Engineer: The design is an antibody Fv against a bacterial DUF305 domain-containing protein.

The target sequence is: MRSLILIALVAAGPAFAQMDHSGHGPSAGSGSSLAYEEANRAMHEAMSVPLTGDADVDFMRSMIPHHEGAVAMARVALEHGSDPEVRKLAEEVIQAQEAEIAFMKDWLTRHGH

The starting design is: VH: QVQLVQSGAEVKKPGSSVKVSCKASGGTSSKFLISWVRQAPGQGLEWMGWILFYRGLTNYAQKFQGRVIITADESSNTAYMELNSLKSEDTAVYYCAKRNLSYDSKGKTLELKLSDIWGQGTMVTVSS VL: DIVLTQTPLSLPVSLGDQASISCRSSQSLLEVFLFQGYHWYLQKPGQSPKLLIYKISNRASGVPDRFSGSGSGTDFTLKISRVEAEDLGVYFCSQVTEYLRLTFGAGTKLELK

Here is the predicted structure of the unmutated complex.
Amino acid sequence: MRSLILIALVAAGPAFAQMDHSGHGPSAGSGSSLAYEEANRAMHEAMSVPLTGDADVDFMRSMIPHHEGAVAMARVALEHGSDPEVRKLAEEVIQAQEAEIAFMKDWLTRHGH
Amino acid sequence: QVQLVQSGAEVKKPGSSVKVSCKASGGTSSKFLISWVRQAPGQGLEWMGWILFYRGLTNYAQKFQGRVIITADESSNTAYMELNSLKSEDTAVYYCAKRNLSYDSKGKTLELKLSDIWGQGTMVTVSS
Amino acid sequence: DIVLTQTPLSLPVSLGDQASISCRSSQSLLEVFLFQGYHWYLQKPGQSPKLLIYKISNRASGVPDRFSGSGSGTDFTLKISRVEAEDLGVYFCSQVTEYLRLTFGAGTKLELK
């Protein structure tokens, strides 16, 4: 049981191998890594909202910060990345998901939230 | 380079309807937002609404709510704006437009900037 | 709906002059989206409008540095440091809300004396 847990943690940890050469603390790697870490942190903080018990309202309220996180990550990919397929996907994320957020906010307003 | 190409000029009678098309050519994605903006002769710009191709989500300016229908056909990358119950005051050039992303160099990274793409405009004349 | 008030409505100039155009919004805006905010457009005779300045002070791609935007709250200004012949036309301010709804000012015609 103990060795299986240790083996599983070691086998499941590519981040463990990635930290081998960066030393301690946050990675001193590319600016993109720091920007992705900030986007992820901000998204998780914003997603911590109380539930109302109304499934439609709770979906709309939760999906806004989730989409904002995706848009933030897409901006990082566009500013730091170079692959044409990844860039196309990131541009689509921004275009589509900002409009979806606008729709979700409008829906909440129309329904008294 | 993406271009927005609109249908040709139309002359309509009061009380009829017009449907203007806007085809996005030179691009490969249908996941973007198109706005419709009109301009009466000698007048300013007036936003009518937008559509997100991907889900057909729309938002209409209050002035046009109930008279305008904005639709999209993803398979042909074409948006449509239909304006019903036409009046002489609806005589205008009708534009479609999209926001676009552009980039400047910033060392080894890029700086994300905005640009836009406008159709050439479609003149709609409403006269007896 | 939001109302944008531009002043002046007509601005006669000589080539080489500085020009300044003001825009006032009836409501302040909390900017969330990349495409949201206060923008400036130029429409030259017989042409479609073209984005000049987005989000108060950012020049769109290809816009010369003689164009600058500034402002805060509900008051925004477009300045041209030295007017050139290609700058003549009608300037519109615009506001894009968190619902991605657009509003335009009435326009300012920049024309030769």

How does it sit?

Analyst: The structures and binding changes described here all come from computation, and none is confirmed by measurement. Numbering runs sequentially along each chain, not by an antibody scheme.

The Fv lies along a mostly helical surface. Heavy-chain CDR-H3 reaches target Leu78, Glu79, His80 and Glu91, while CDR-H1 meets target Lys88 and Glu92. CDR-H2 covers target Ala96, Ala99, Glu100 and Phe103. The light-chain loops CDR-L1 and CDR-L3 contact the target between Ile94 and Thr109.

Engineer: What does light-chain Phe33Tyr do? The phenylalanine packs against target Glu98 and Ile101.

Analyst: This variant is predicted to bind more tightly and becomes the running best. The tyrosine keeps both contacts, and also packs against and hydrogen-bonds to target Glu68 and Lys105. The likely gain is the hydroxyl, which can donate to a carboxylate and accept from a lysine while the ring stays in place.

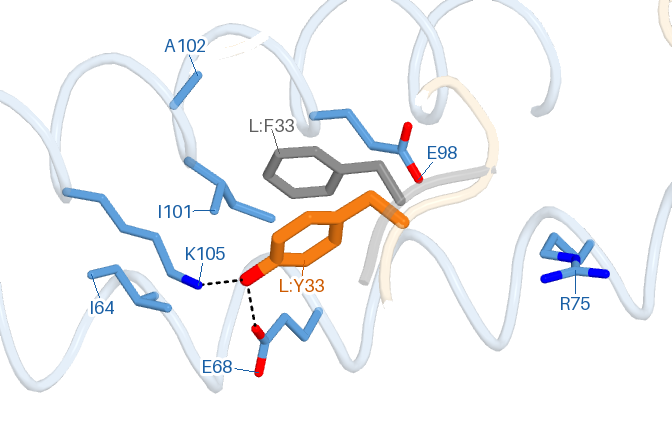
Light-chain Phe33Tyr, with the old side chain in gray, the new one in orange, and target residues including Glu68, Glu98, Ile101 and Lys105 in blue. In every panel, a dashed line is a polar contact in that particular model; the text follows the consensus of the predictions, so the two can differ.

Engineer: And heavy-chain Leu33Val + Glu111Ile? The leucine only grazes target Gln95 and Ala99, and the glutamate has no lasting contact.

Analyst: Tighter binding is predicted, so both mutations join the running best. The valine still grazes the same residues and the isoleucine finds no stable partner, but heavy-chain Tyr54 gains a hydrogen bond to target Glu100. Removing a negative charge may help against this glutamate-rich surface, though neither mutation can be credited separately.

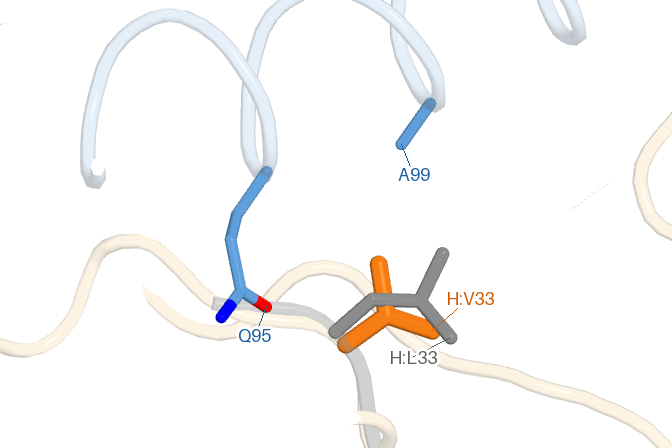
Heavy-chain Leu33Val with target Gln95 and Ala99.

Engineer: Heavy-chain Lys113 makes no consistent contact with the target. What happens with Lys113Tyr?

Analyst: It is predicted to bind more weakly and is dropped. The tyrosine makes no consistent contact either. Despite some new contacts elsewhere, heavy-chain Leu110 loses its backbone hydrogen bond with target Glu79, and light-chain Tyr33 loses its bond to target Lys105. The lysine may matter indirectly, through its charge or the shape of CDR-H3.

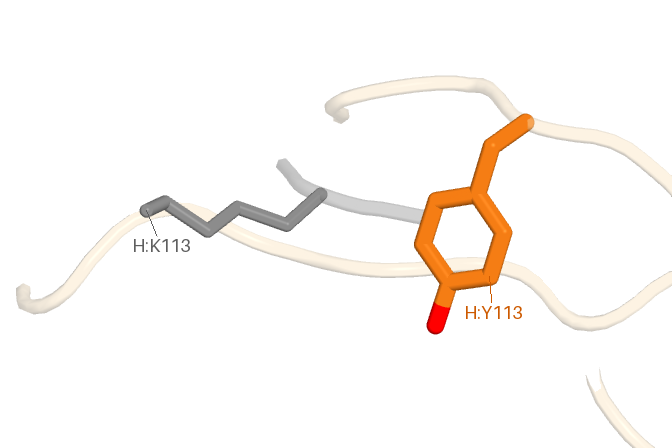
Heavy-chain Lys113Tyr, with the old binder overlaid on the new pose and no target residue near enough to draw.

Engineer: How about heavy-chain Tyr103Phe? The tyrosine rests on target Leu78 and Arg87 and hydrogen-bonds to Glu91.

Analyst: Predicted binding is about the same, so the tyrosine stays. The pose shifts, and the phenylalanine packs against target Leu78, Glu91 and Ile94, with a backbone hydrogen bond to Glu91. This hydroxyl seems dispensable, perhaps because the ring finds other packing.

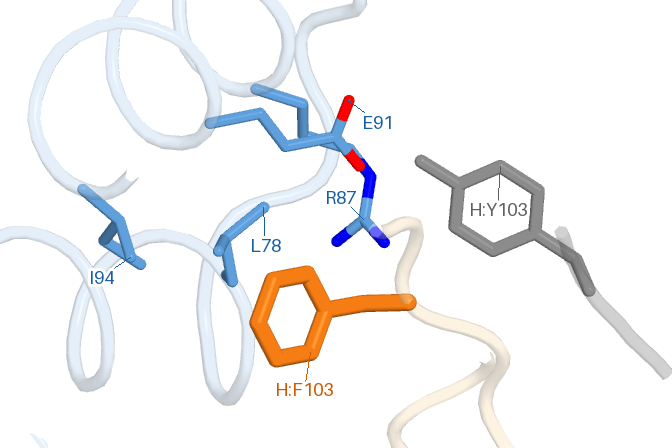
Heavy-chain Tyr103Phe, with the old binder overlaid on the new pose, beside target Leu78, Arg87, Glu91 and Ile94.

Engineer: Take heavy-chain Leu57Met + light-chain Glu98Ser. The leucine lies against target Phe103, and the glutamate packs and forms a salt bridge with target Lys105.

Analyst: The pair is predicted to bind more weakly and is not kept. The methionine touches target Glu100 as well as Phe103. The serine hydrogen-bonds to target Lys105, but the salt bridge is gone, and light-chain Tyr33 also loses hold of that lysine. Poorer anchoring of the lysine is a plausible cause, although the methionine may contribute.

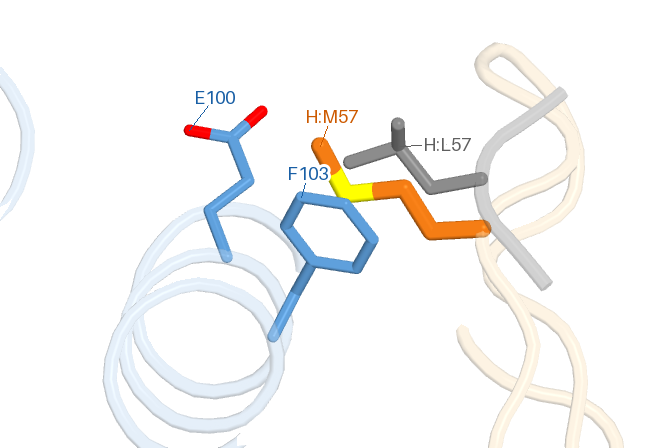
Heavy-chain Leu57Met with target Glu100 and Phe103.

Engineer: In the running best, heavy-chain Leu112 just brushes target Arg75, Leu78, Glu79 and Ile94. What about Leu112Val?

Analyst: The prediction shows little difference, and leucine is retained. The shorter valine makes no stable contact, while packing elsewhere is traded back and forth. The leucine's glancing contacts probably contribute little.

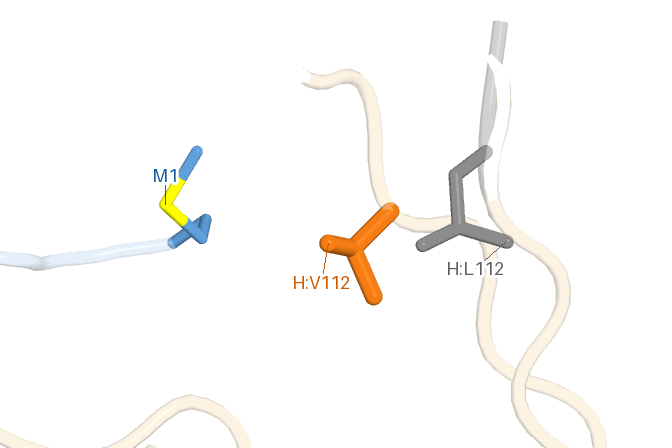
Heavy-chain Leu112Val, with the old binder overlaid on the new pose, near target Met1.

Engineer: Light-chain Tyr99 packs against target Lys105 and Asp106 and hydrogen-bonds to Thr109. How does Tyr99Phe fare?

Analyst: It is predicted to bind about as tightly, leaving the running best unchanged. The phenylalanine preserves the packing and gives up the bond to target Thr109, which suggests that bond is worth little.

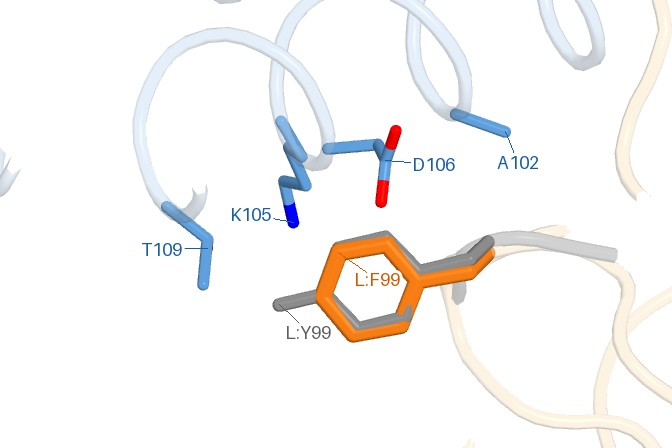
Light-chain Tyr99Phe with target Ala102, Lys105, Asp106 and Thr109.

Engineer: And light-chain Tyr99Trp, replacing that same tyrosine?

Analyst: Here the prediction is weaker binding, so tyrosine remains. The tryptophan also packs against target Lys105 and Asp106 without the Thr109 bond, but the pose shifts. Since phenylalanine loses that bond at no clear cost, the bulk of the double ring is the likelier problem.

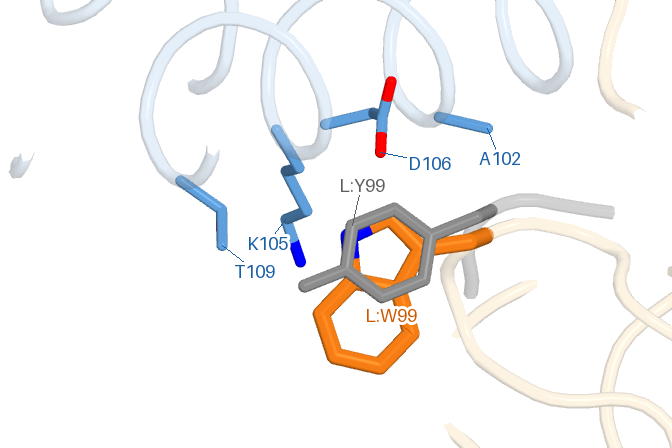
Light-chain Tyr99Trp with target Ala102, Lys105, Asp106 and Thr109.

Engineer: Heavy-chain Leu52 sits against target Ala96 and Ala99. What does Leu52Trp do?

Analyst: That variant is predicted to bind far more weakly and is discarded. No reliable pose emerges, so its contacts cannot be described. Alanines let a partner come close to the helix backbone, and there is presumably too little room for tryptophan.

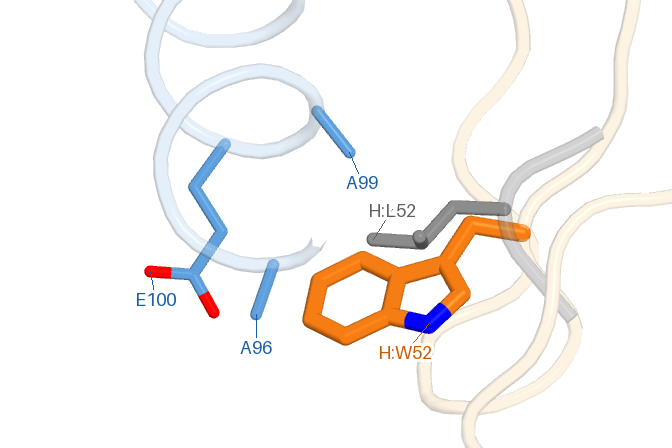
Heavy-chain Leu52Trp with target Ala96, Ala99 and Glu100.

Engineer: What of heavy-chain Leu110Met? The leucine's backbone hydrogen-bonds to the backbone of target Glu79.

Analyst: Predicted binding hardly moves, and the mutation is not adopted. Methionine keeps the bond and adds packing against target Glu79. A bond between backbones needs no particular side chain, which may explain the tolerance.

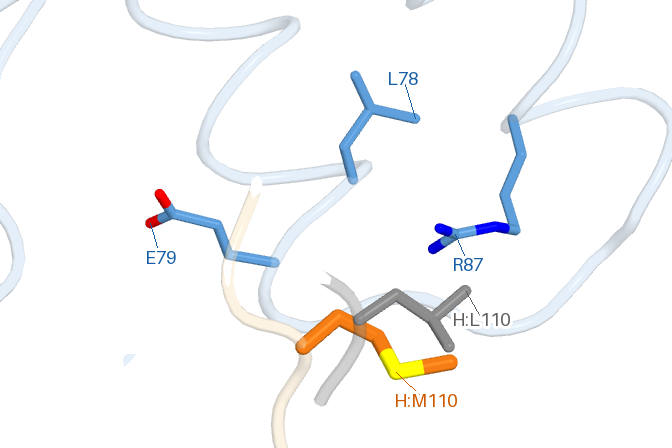
Heavy-chain Leu110Met with target Leu78, Glu79 and Arg87.

Engineer: Consider heavy-chain Ser29Gly + light-chain Tyr33His. The serine touches and hydrogen-bonds to target Glu92. The tyrosine bonds to target Glu68 and Lys105, packing against both and against Glu98 and Ile101.

Analyst: Together they are predicted to bind more weakly, and neither is kept. Glycine has no lasting contact, and histidine retains only the hydrogen bond to target Glu68. Light-chain Phe35 also loses a backbone hydrogen bond to target Glu98. Both positions give up contacts, so either could be responsible.

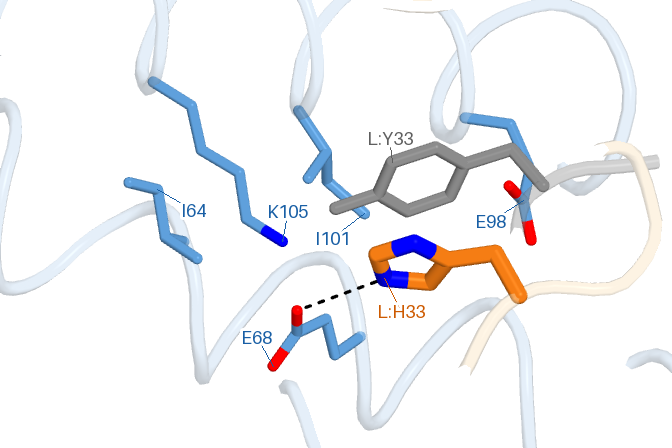
Light-chain Tyr33His with target Ile64, Glu68, Glu98, Ile101 and Lys105.

Engineer: Heavy-chain Lys31 packs against target Glu92. How does Lys31Met compare?

Analyst: Weaker binding is predicted, so the lysine stays. Methionine makes no stable contact, heavy-chain Ser29 lets go of target Glu92, and heavy-chain Leu52 leaves target Ala96. The two side chains are similar in length, so the positive charge may be what holds this loop near the glutamate.

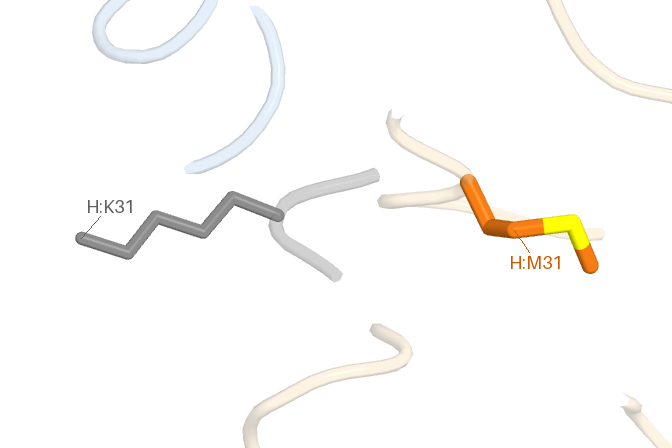
Heavy-chain Lys31Met, with the old binder overlaid on the new pose and no target residue within drawing range.

Engineer: What about heavy-chain Ser29Tyr + light-chain Leu100Tyr? The serine bonds to target Glu92, and the leucine covers target Ala99 and Ala102.

Analyst: This combination is predicted to bind more weakly and is set aside. Heavy-chain Tyr29 packs against target Lys88 and Glu92 but lacks the serine's hydrogen bond. Light-chain Tyr100 keeps the alanine contacts and adds packing and a hydrogen bond with target Glu98. The lost bond or crowding over the alanines might outweigh those additions, but the two cannot be separated.

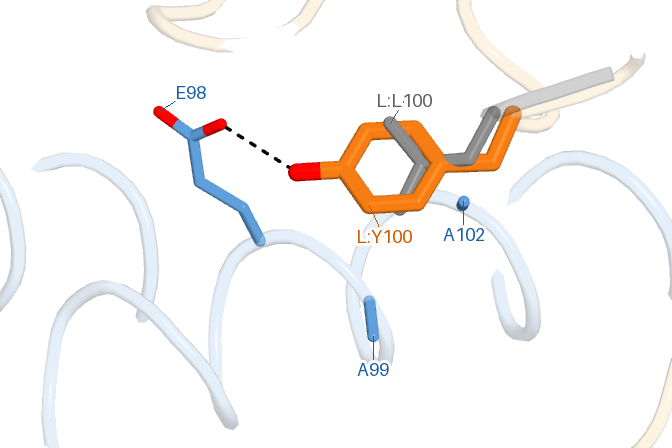
Light-chain Leu100Tyr with target Glu98, Ala99 and Ala102.

Engineer: And heavy-chain Arg55Asn + Ser105Arg? The arginine forms a salt bridge with target Glu100, while the serine has no regular partner.

Analyst: The variant is predicted to bind more tightly and takes over as the running best. Asparagine hydrogen-bonds to target Glu100, and the new arginine has no regular partner. Heavy-chain Lys31 gains packing on target Ala96, and heavy-chain Leu52 on target Glu100. The shorter asparagine may let CDR-H2 settle closer, with the new arginine preserving overall charge, but the credit belongs to the pair.

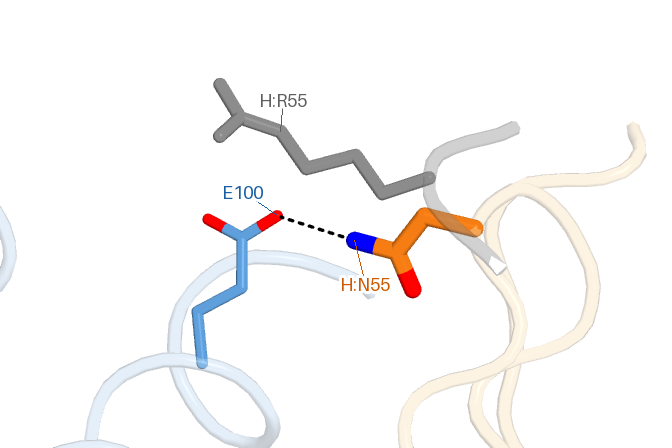
Heavy-chain Arg55Asn with target Glu100.

Engineer: How does heavy-chain Tyr54Arg + Lys113Tyr do? The tyrosine hydrogen-bonds to target Glu100, and the lysine has no consistent contact.

Analyst: It is predicted to bind far more weakly, so neither mutation goes forward. The arginine forms a salt bridge with target Glu100, and the new tyrosine has no steady partner. CDR-H3 contacts rearrange, with some gains, but heavy-chain Thr109 leaves target His80 and heavy-chain Leu110 loses its bond with target Glu79. Lys113Tyr is unfavorable alone and probably contributes, while the arginine's share is unclear.

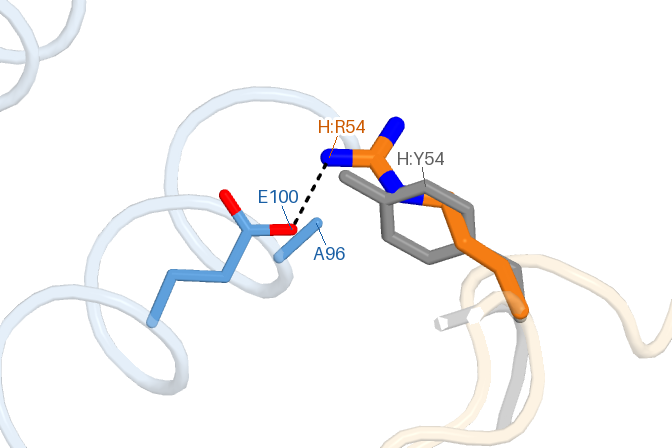
Heavy-chain Tyr54Arg, with the old binder overlaid on the new pose, beside target Ala96 and Glu100.

Engineer: Heavy-chain Thr109 rests against target His80. What happens with Thr109Gly?

Analyst: No real change in binding is predicted, and threonine stays. The His80 contact disappears, as does the backbone bond between heavy-chain Leu110 and target Glu79. That bond therefore seems unlikely to explain the Lys113Tyr results by itself.

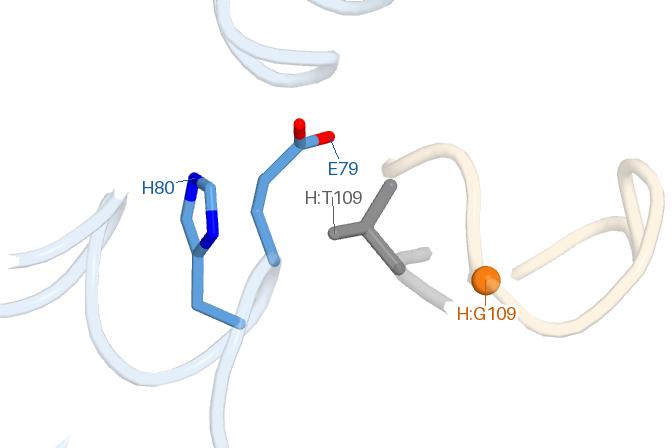
Heavy-chain Thr109Gly with target Glu79 and His80.

Engineer: Which design is best overall?

Analyst: The one carrying light-chain Phe33Tyr and heavy-chain Leu33Val + Arg55Asn + Ser105Arg + Glu111Ile. It is predicted to bind far more tightly than the starting design, with moderate confidence in the modelled interface.

Its sequence is: VH: QVQLVQSGAEVKKPGSSVKVSCKASGGTSSKFVISWVRQAPGQGLEWMGWILFYNGLTNYAQKFQGRVIITADESSNTAYMELNSLKSEDTAVYYCAKRNLSYDRKGKTLILKLSDIWGQGTMVTVSS VL: DIVLTQTPLSLPVSLGDQASISCRSSQSLLEVYLFQGYHWYLQKPGQSPKLLIYKISNRASGVPDRFSGSGSGTDFTLKISRVEAEDLGVYFCSQVTEYLRLTFGAGTKLELK

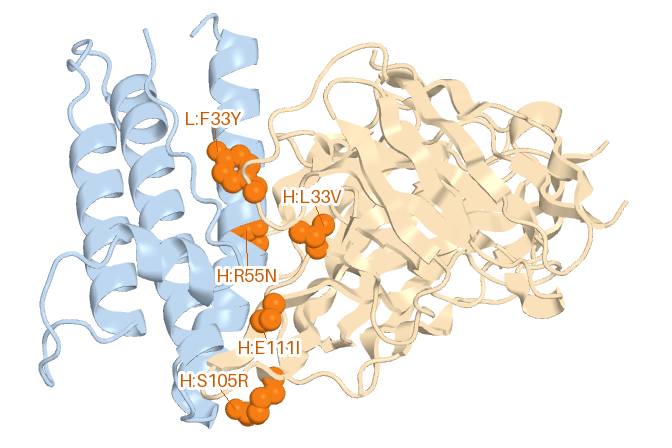
The whole final complex, with the target in pale blue, the binder in pale orange, and side chains that differ from the start as orange spheres.

Engineer: What does this target want from a binder?

Analyst: The predictions favor a tyrosine at light-chain 33, bridging target Glu68 and Lys105, probably supported by a glutamate at light-chain 98. Light-chain 99 suits a single aromatic ring, with or without a hydroxyl, as does heavy-chain 103. Over target Ala96, Ala99 and Ala102, they favor leucine-sized side chains at heavy-chain 52 and, less certainly, light-chain 100.

Target Glu92 appears best met by heavy-chain Lys31 and Ser29. Target Glu100 is served by neutral hydrogen-bond donors, heavy-chain Tyr54 and Asn55, though that evidence comes from paired mutations. Heavy-chain 109, 110 and 112 tolerate the substitutions tried.

The predictions argue against tryptophan at heavy-chain 52 or light-chain 99, and against removing the charge at heavy-chain 31. They also disfavor replacing heavy-chain Lys113 with tyrosine, even though neither side chain steadily touches the target.